An exposed tryptophan, just ahead of the active-site cysteines, is the landmark of this site on a thioredoxin from Betaproteobacteria. The binder is a nanobody. All structures and binding outcomes here are computed predictions, with no experimental measurement behind them.

Target: MAIGYKTMPPQPPDYGSGPAVLEFGVDWCSHCRGAQESIGQVLGGVAGLAHYRIEDGPGRPLGRAFKIKRWPTLVFLHDGREVERLVRPVGVEPIREALDKALHPPAADDKAAAAL

Starting nanobody: QVQLQESGGGLVQAGGSLRLSCAASGSSSPPELMGWYRQAPGKQRELVAAISIFLEPKYANSVKGRFTISRDNAANTVYLQMNSLKPEDTAVYYCNVITQEEDEDIQTYWGQGTQVTVSS

Here is the predicted structure of the unmutated complex.
């Protein structure tokens, strides 16, 4: 069964304010197929979450713009800014943690304080 | 490192048949996608057929019903059976393989190409 990765316009679309998740992959990818249950459990639990399945491959503009090298890759955004990404996630826990960062993005001061 | 060995091209009369083969060596598991592209002089390279592990084969509209792609996963080999050949099928045919091994980035490999010439 097809997962439903779609081609997107060459330019990055406006992903809106608040949280969004970009999932890069292709329908025939073994890792993509294996991740769908976990992705669905976590992301499907948030009503109204913008979740885009983007087909990637040679010459696909969005995959090149986000420097995607492995499938699936989930890019978590808040207000259009990347706050986290997951490469070939396994299980629900890493997805849940990354989604929380998109819902409750870390402040810039928190990252500076942690570096001390 | 995947290496591709293509064979089966040549000169054939219109209405004839050819079978292309491409063996992929150096992969520890079957490639995720295997396929064939072609490029005629002065034209862009175009997809002819592709076959994955799980999904039905995909074909260019111009070859549906005439060409059949298949794969032998034990030999990591992809085949293209080309029947009812037309002069417009004349091109260099390239094997294409995409792998996504555990702990590796997506890798794309191309064969050197094999000439198919269909005379009228």
């Amino acid at each position: 069964m097809a997962i439903g990765y779609k081609t997107m316009p060459p330019q990055p679309p406006d992903y809106g304010s608040g949280p969004a998740v970009l999932e890069f992959g292709v329908d025939w990818c073994s890792h993509c197929r294996g991740a769908q249950e976990s992705i669905g459990q976590v992301l499907g639990g948030v009503a109204g979450l913008a979740h885009y399945r983007i087909e990637d491959g040679p010459g696909r503009p969005l995959g090149r713009a986000f420097k995607i090298k492995r499938w699936p890759t989930l890019v978590f955004l808040h207000d259009g800014r990347e706050v986290e990404r997951l490469v070939r996630p396994v299980g629900v826990e890493p997805i849940r943690e990354a989604l929380d960062k998109a819902l409750h993005p870390p402040a810039a001061d928190d990252k500076a304080a942690a570096a001390l | 490192q995947v290496q591709l060995q293509e064979s089966g091209g040549g000169l054939v009369q219109a209405g004839g048949s050819l079978r292309l083969s491409c063996a992929a060596s150096g992969s520890s598991s079957p490639p995720e996608l295997m396929g064939w592209y072609r490029q005629a002089p002065g034209k862009q390279r175009e997809l002819v057929a592709a076959i994955s592990i799980f999904l039905e084969p995909k074909y260019a509209n111009s070859v549906k019903g005439r060409f059949t792609i298949s794969r032998d996963n034990a030999a990591n080999t992809v085949y293209l059976q080309m029947n009812s050949l037309k002069p417009e099928d004349t091109a260099v045919y390239y094997c294409n393989v995409i792998t996504q091994e555990e702990d590796e980035d997506i890798q794309t490999y191309w064969g050197q190409g094999t000439q198919v010439t269909v005379s009228s």

Numbering runs sequentially along each chain, without an antibody scheme. Every swap is made in the incumbent, the best nanobody so far.

## Round 1: position 106

Swapping isoleucine 106 to asparagine in CDR3 is predicted to impair binding severely. Ile106 makes a backbone-to-backbone hydrogen bond with target Lys69 and rests against Lys69, Arg70 and Trp71. The variant cannot be placed reliably, perhaps because this version of the loop depends on that nonpolar contact.

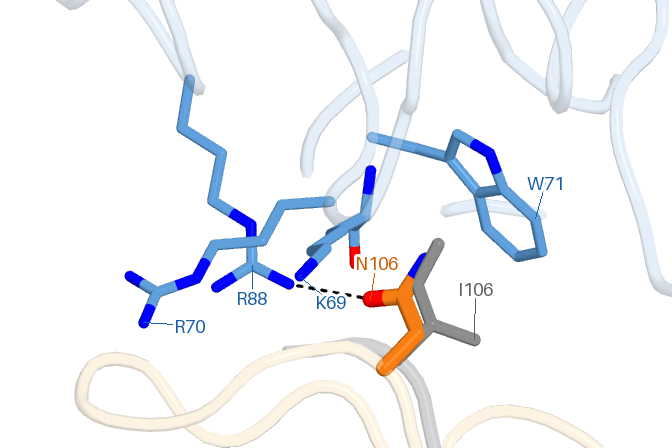
Isoleucine 106 (gray) to asparagine (orange), with target Lys69, Arg70, Trp71 and Arg88 in blue. Here and below, any dashes link polar atoms that lie close in one sampled model; the discussion ignores those that don't recur across predictions.

## Round 2: position 33

Leucine 33 to aspartate, in CDR1, is strongly disfavored by the calculation. Leu33 lies against target Trp28, and with aspartate no convincing complex emerges. Stripping water from a carboxylate to press it onto an indole ring is probably too costly.

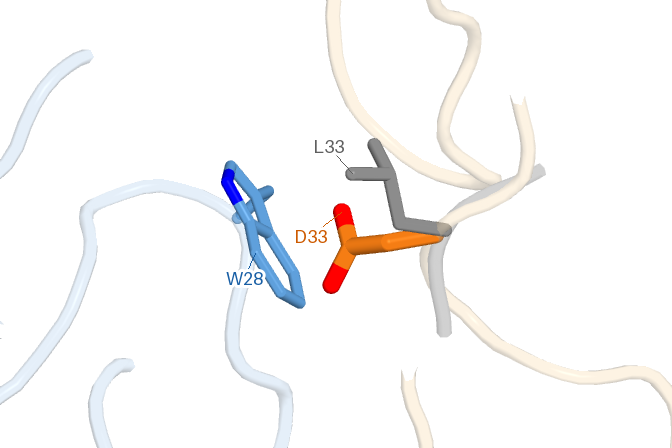
Leucine 33 to aspartate beside target Trp28, with the variant laid onto the earlier pose.

## Round 3: positions 100 and 106

Glutamine 100 to leucine, together with isoleucine 106 to valine, is predicted to improve binding, and both CDR3 swaps carry forward. Gln100 touches target His31, Trp71 and Arg88, hydrogen bonding to Arg88 and the Trp71 backbone. Leu100 instead nestles among Trp28, Cys29 and Trp71, with its backbone bonded to His31.

The smaller Val106 keeps the backbone bond to target Lys69 but leans only on Trp71. A leucine bridging the tryptophans plausibly explains the gain, though neither swap is tested alone.

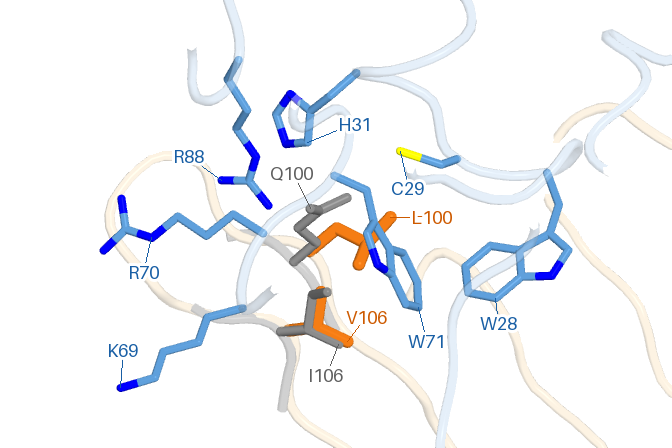
Glutamine 100 to leucine and isoleucine 106 to valine, near target Trp28, Cys29, Lys69 and Trp71.

## Round 4: position 54

Phenylalanine 54 to tyrosine, in CDR2, leaves predicted binding about the same, so Phe54 stays. Either ring sits against target Ser30 and Arg33, and the hydroxyl appears to add nothing.

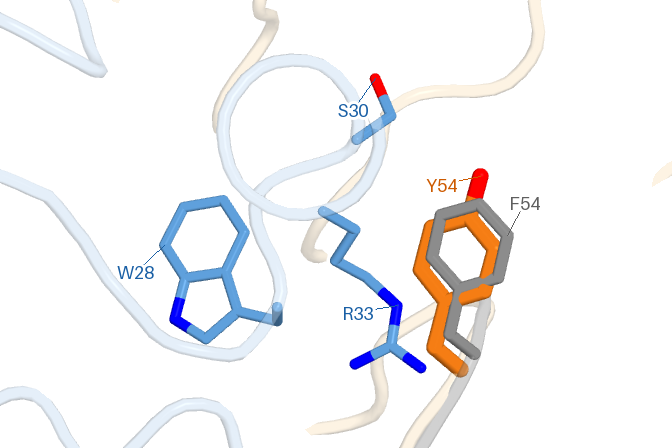
Phenylalanine 54 to tyrosine, with target Trp28, Ser30 and Arg33.

## Round 5: positions 102 and 105

For glutamate 102 to tyrosine plus aspartate 105 to glutamate, the predicted effect is strongly negative. In the incumbent's CDR3, the Glu102 backbone bonds to target Arg88, while Asp105 lies along Lys69 and Arg70 and forms a salt bridge with the latter. The variant has no dependable placement. Removing one acid or lengthening the other could each upset the fit to this basic patch.

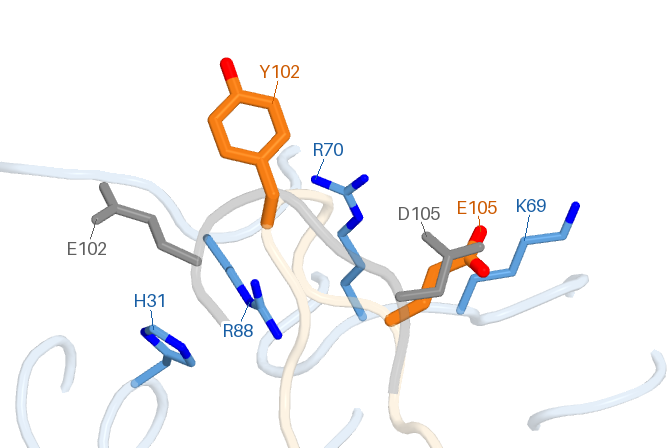
Glutamate 102 to tyrosine and aspartate 105 to glutamate, overlaid on the earlier pose near target His31, Lys69, Arg70 and Arg88.

## Round 6: position 55

Leucine 55 to glutamate, in CDR2, is predicted to diminish binding. Leu55 contacts target Asp27 and Trp28. Glu55 keeps Trp28, loses Asp27 and forms a salt bridge with Arg33, while binder Val106 picks up target Arg70. An exposed ion pair may not repay the loss of nonpolar surface, especially near the acidic Asp27.

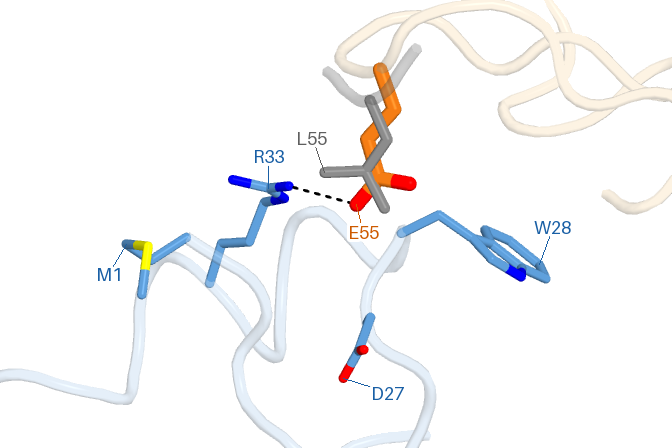
Leucine 55 to glutamate, with target Asp27, Trp28 and Arg33.

## Round 7: position 108

Threonine 108 to tyrosine, in CDR3, is predicted to boost binding and joins the incumbent. Thr108 has no consistent partner, whereas Tyr108 reaches target Pro58. Aromatic rings stack well on proline, so the gain likely comes from extending the interface.

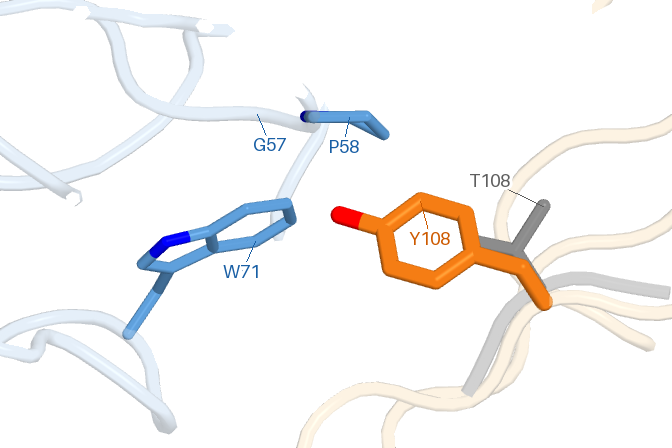
Threonine 108 to tyrosine, with target Gly57, Pro58 and Trp71.

## Round 8: position 52

Serine 52 to isoleucine, in CDR2, is heavily disfavored by the calculation. Ser52 sits against target Trp28, and the variant finds no credible binding arrangement. Although isoleucine generally suits tryptophan, there is probably no room here for its branched bulk.

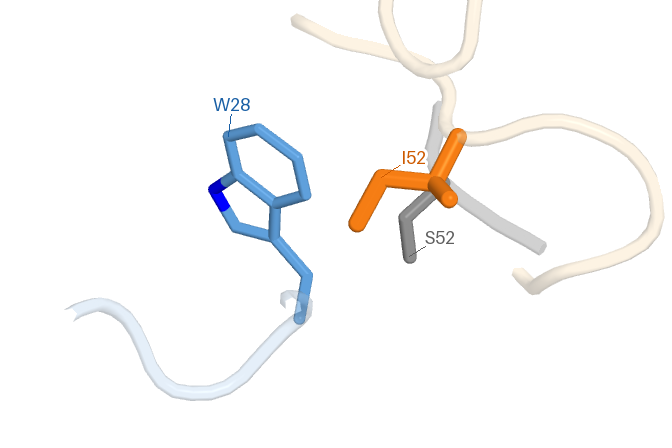
Serine 52 to isoleucine beside target Trp28.

## Round 9: position 105

Aspartate 105 to tryptophan has a large negative predicted effect. Tryptophan cannot reproduce the salt bridge to target Arg70, and the complex is no longer modelled with confidence. Lost charge and crowding against Lys69 and Arg70 are both plausible causes.

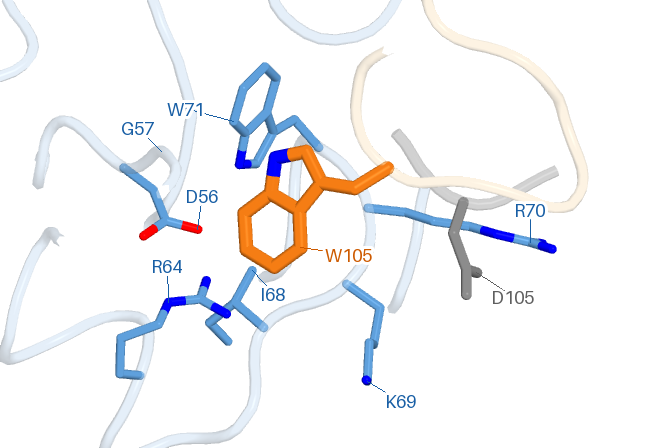
Aspartate 105 to tryptophan, with target residues including Lys69, Arg70 and Trp71.

## Round 10: position 106

Changing valine 106 to glutamine is predicted to diminish binding sharply. Gln106 touches target Arg70 as well as Trp71, but the backbone bond to Lys69 disappears. The longer side chain may push the loop out of register.

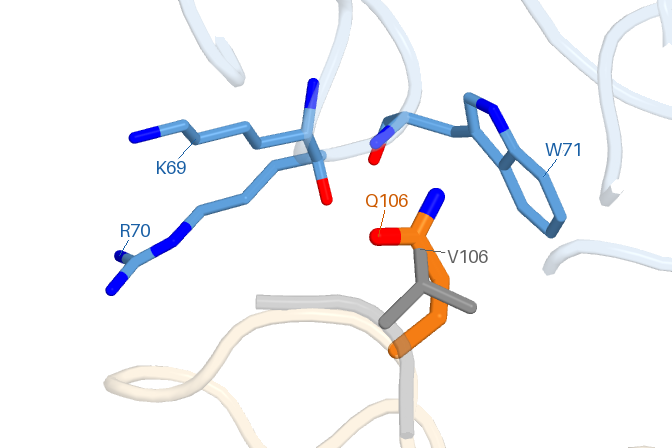
Valine 106 to glutamine, with target Lys69, Arg70 and Trp71.

## Round 11: position 54

Phenylalanine 54 to tyrosine, now with Tyr108 present, comes out neutral in the calculation and is not kept. Phe54 only grazes target Arg33 in this incumbent, while Tyr54 settles against Ser30 and Arg33. That fuller contact seems to count for little.

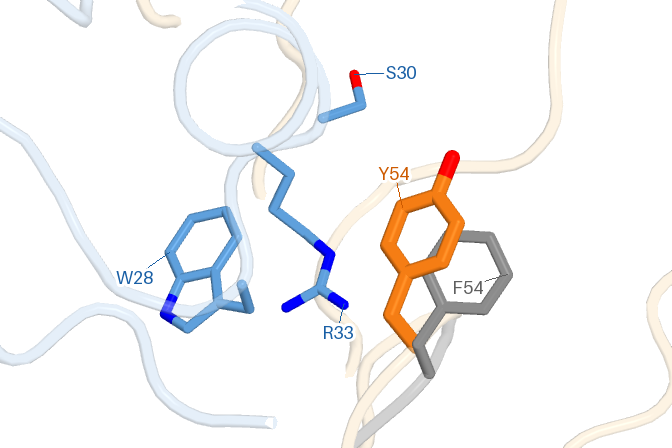
Phenylalanine 54 to tyrosine near target Trp28, Ser30 and Arg33.

## Round 12: position 104

Glutamate 104 to lysine, in CDR3, makes no real difference to predicted binding, and Glu104 remains. Both residues hydrogen bond to target Arg88 through the backbone, which probably explains why even a charge reversal is tolerated.

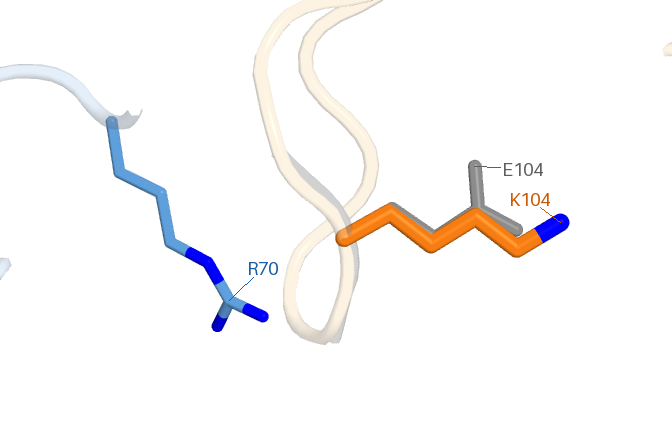
Glutamate 104 to lysine, with target Arg70.

## Round 13: positions 55 and 105

Leucine 55 to glutamine combined with aspartate 105 to alanine is predicted to impair binding. Gln55 lets go of target Asp27 and Trp28, and Ala105 keeps Lys69 but forfeits the Arg70 salt bridge. Binder Ser52 also leaves Trp28, and binder Asp103 loses its backbone bond to Arg70.

New contacts apparently fail to compensate: binder Glu56 pairs with target Arg33, Leu100 meets target His31, and the Glu102 backbone bonds to target Arg70. The cost cannot be assigned to either swap alone.

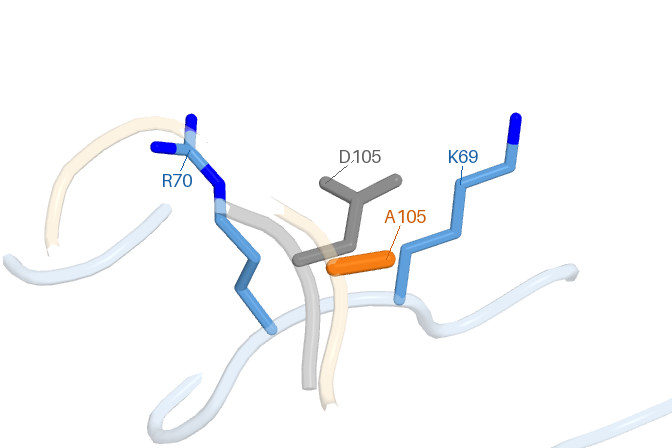
Aspartate 105 to alanine, with target Lys69 and Arg70.

## Round 14: position 106

Valine 106 to asparagine is favored by the calculation and carries forward. Asn106 preserves the backbone bond to target Lys69 and the Trp71 contact, adding contact with Arg70 and a hydrogen bond to Arg88. Being shorter than glutamine, it seems to supply an amide without displacing the backbone.

The same residue fares very badly in round 1, before Leu100 and Tyr108 are present. One or both may now anchor the loop well enough for a polar residue to pay off.

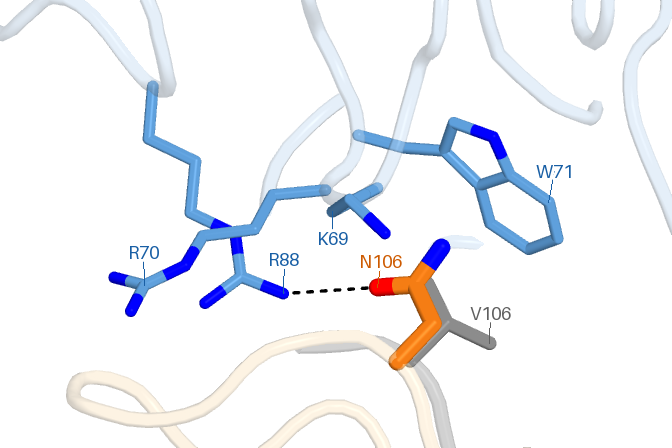
Valine 106 to asparagine, with target Lys69, Arg70, Trp71 and Arg88.

## Round 15: position 101

With glutamate 101 to aspartate, in CDR3, the predicted effect is strongly negative. The backbone bond to target Arg88 survives, and binder Glu102 even gains contact with target His31, so the contacts do not explain this result.

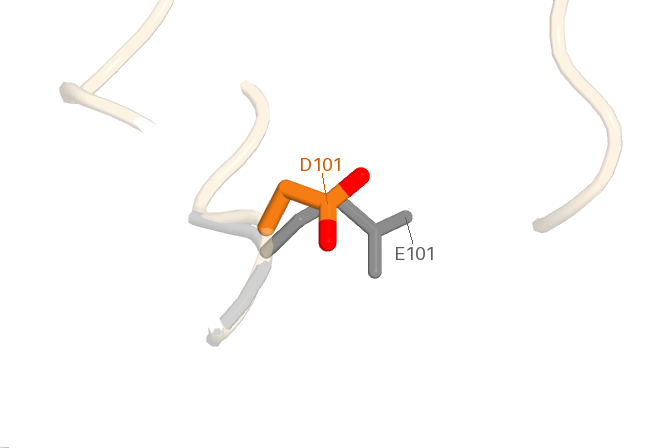
Glutamate 101 to aspartate, with no target residue close enough to draw.

## Round 16: position 103

Aspartate 103 to tryptophan, in CDR3, is predicted to diminish binding. Both residues merely brush target Arg70 and Arg88, so the contacts offer no explanation, though longer-range attraction to those arginines may be lost.

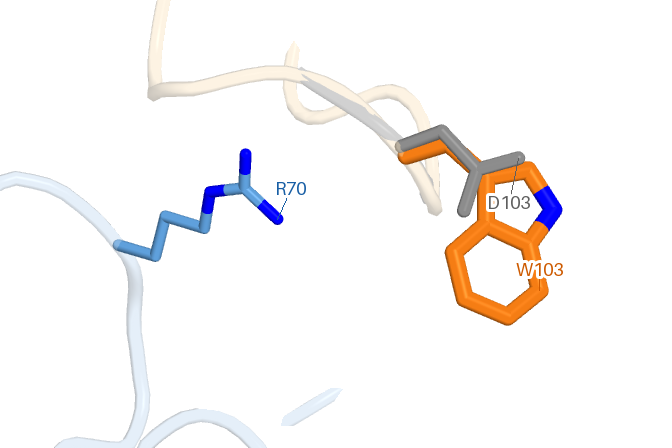
Aspartate 103 to tryptophan, with target Arg70.

## What the predictions favor

The best design comes from round 14 and carries glutamine 100 to leucine, isoleucine 106 to asparagine and threonine 108 to tyrosine. Its predicted binding is far better than that of the starting nanobody.

Final nanobody: QVQLQESGGGLVQAGGSLRLSCAASGSSSPPELMGWYRQAPGKQRELVAAISIFLEPKYANSVKGRFTISRDNAANTVYLQMNSLKPEDTAVYYCNVITLEEDEDNQYYWGQGTQVTVSS

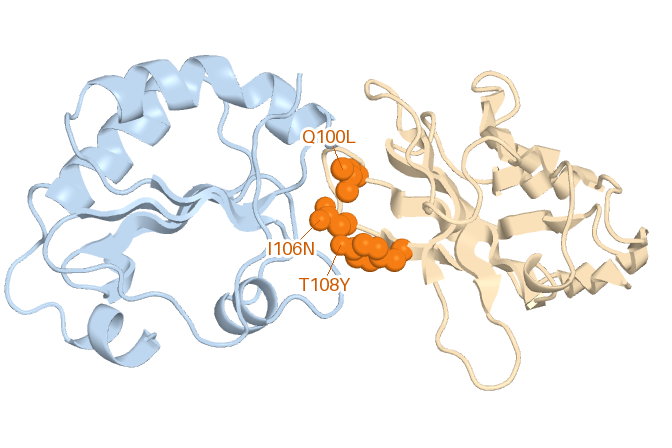
The final complex, with the target pale blue, the binder pale orange and the changed side chains as orange spheres.

Around target Trp28, the predictions favor a snug, mostly nonpolar cradle of binder Leu33, Leu55, Ile98 and Leu100, with a small serine at 52. Binder Glu32 completes it and hydrogen bonds to target Ser30, though neither it nor Ile98 is varied. An aromatic residue at 108 extends the interface to target Pro58 and, in the final design, Trp71.

Along target Lys69, Arg70 and Arg88, they favor a run of CDR3 backbone hydrogen bonds, aspartate at 105, and a compact residue at 106 that keeps the bond to Lys69. Asparagine does best there with Leu100 and Tyr108 in place.

Tyrosine at 54 and lysine at 104 are tolerated. The calculations argue against acids at 33 or 55, bulk at 52, glutamine at 106, shortening Glu101, and tryptophan in place of the aspartates at 103 or 105.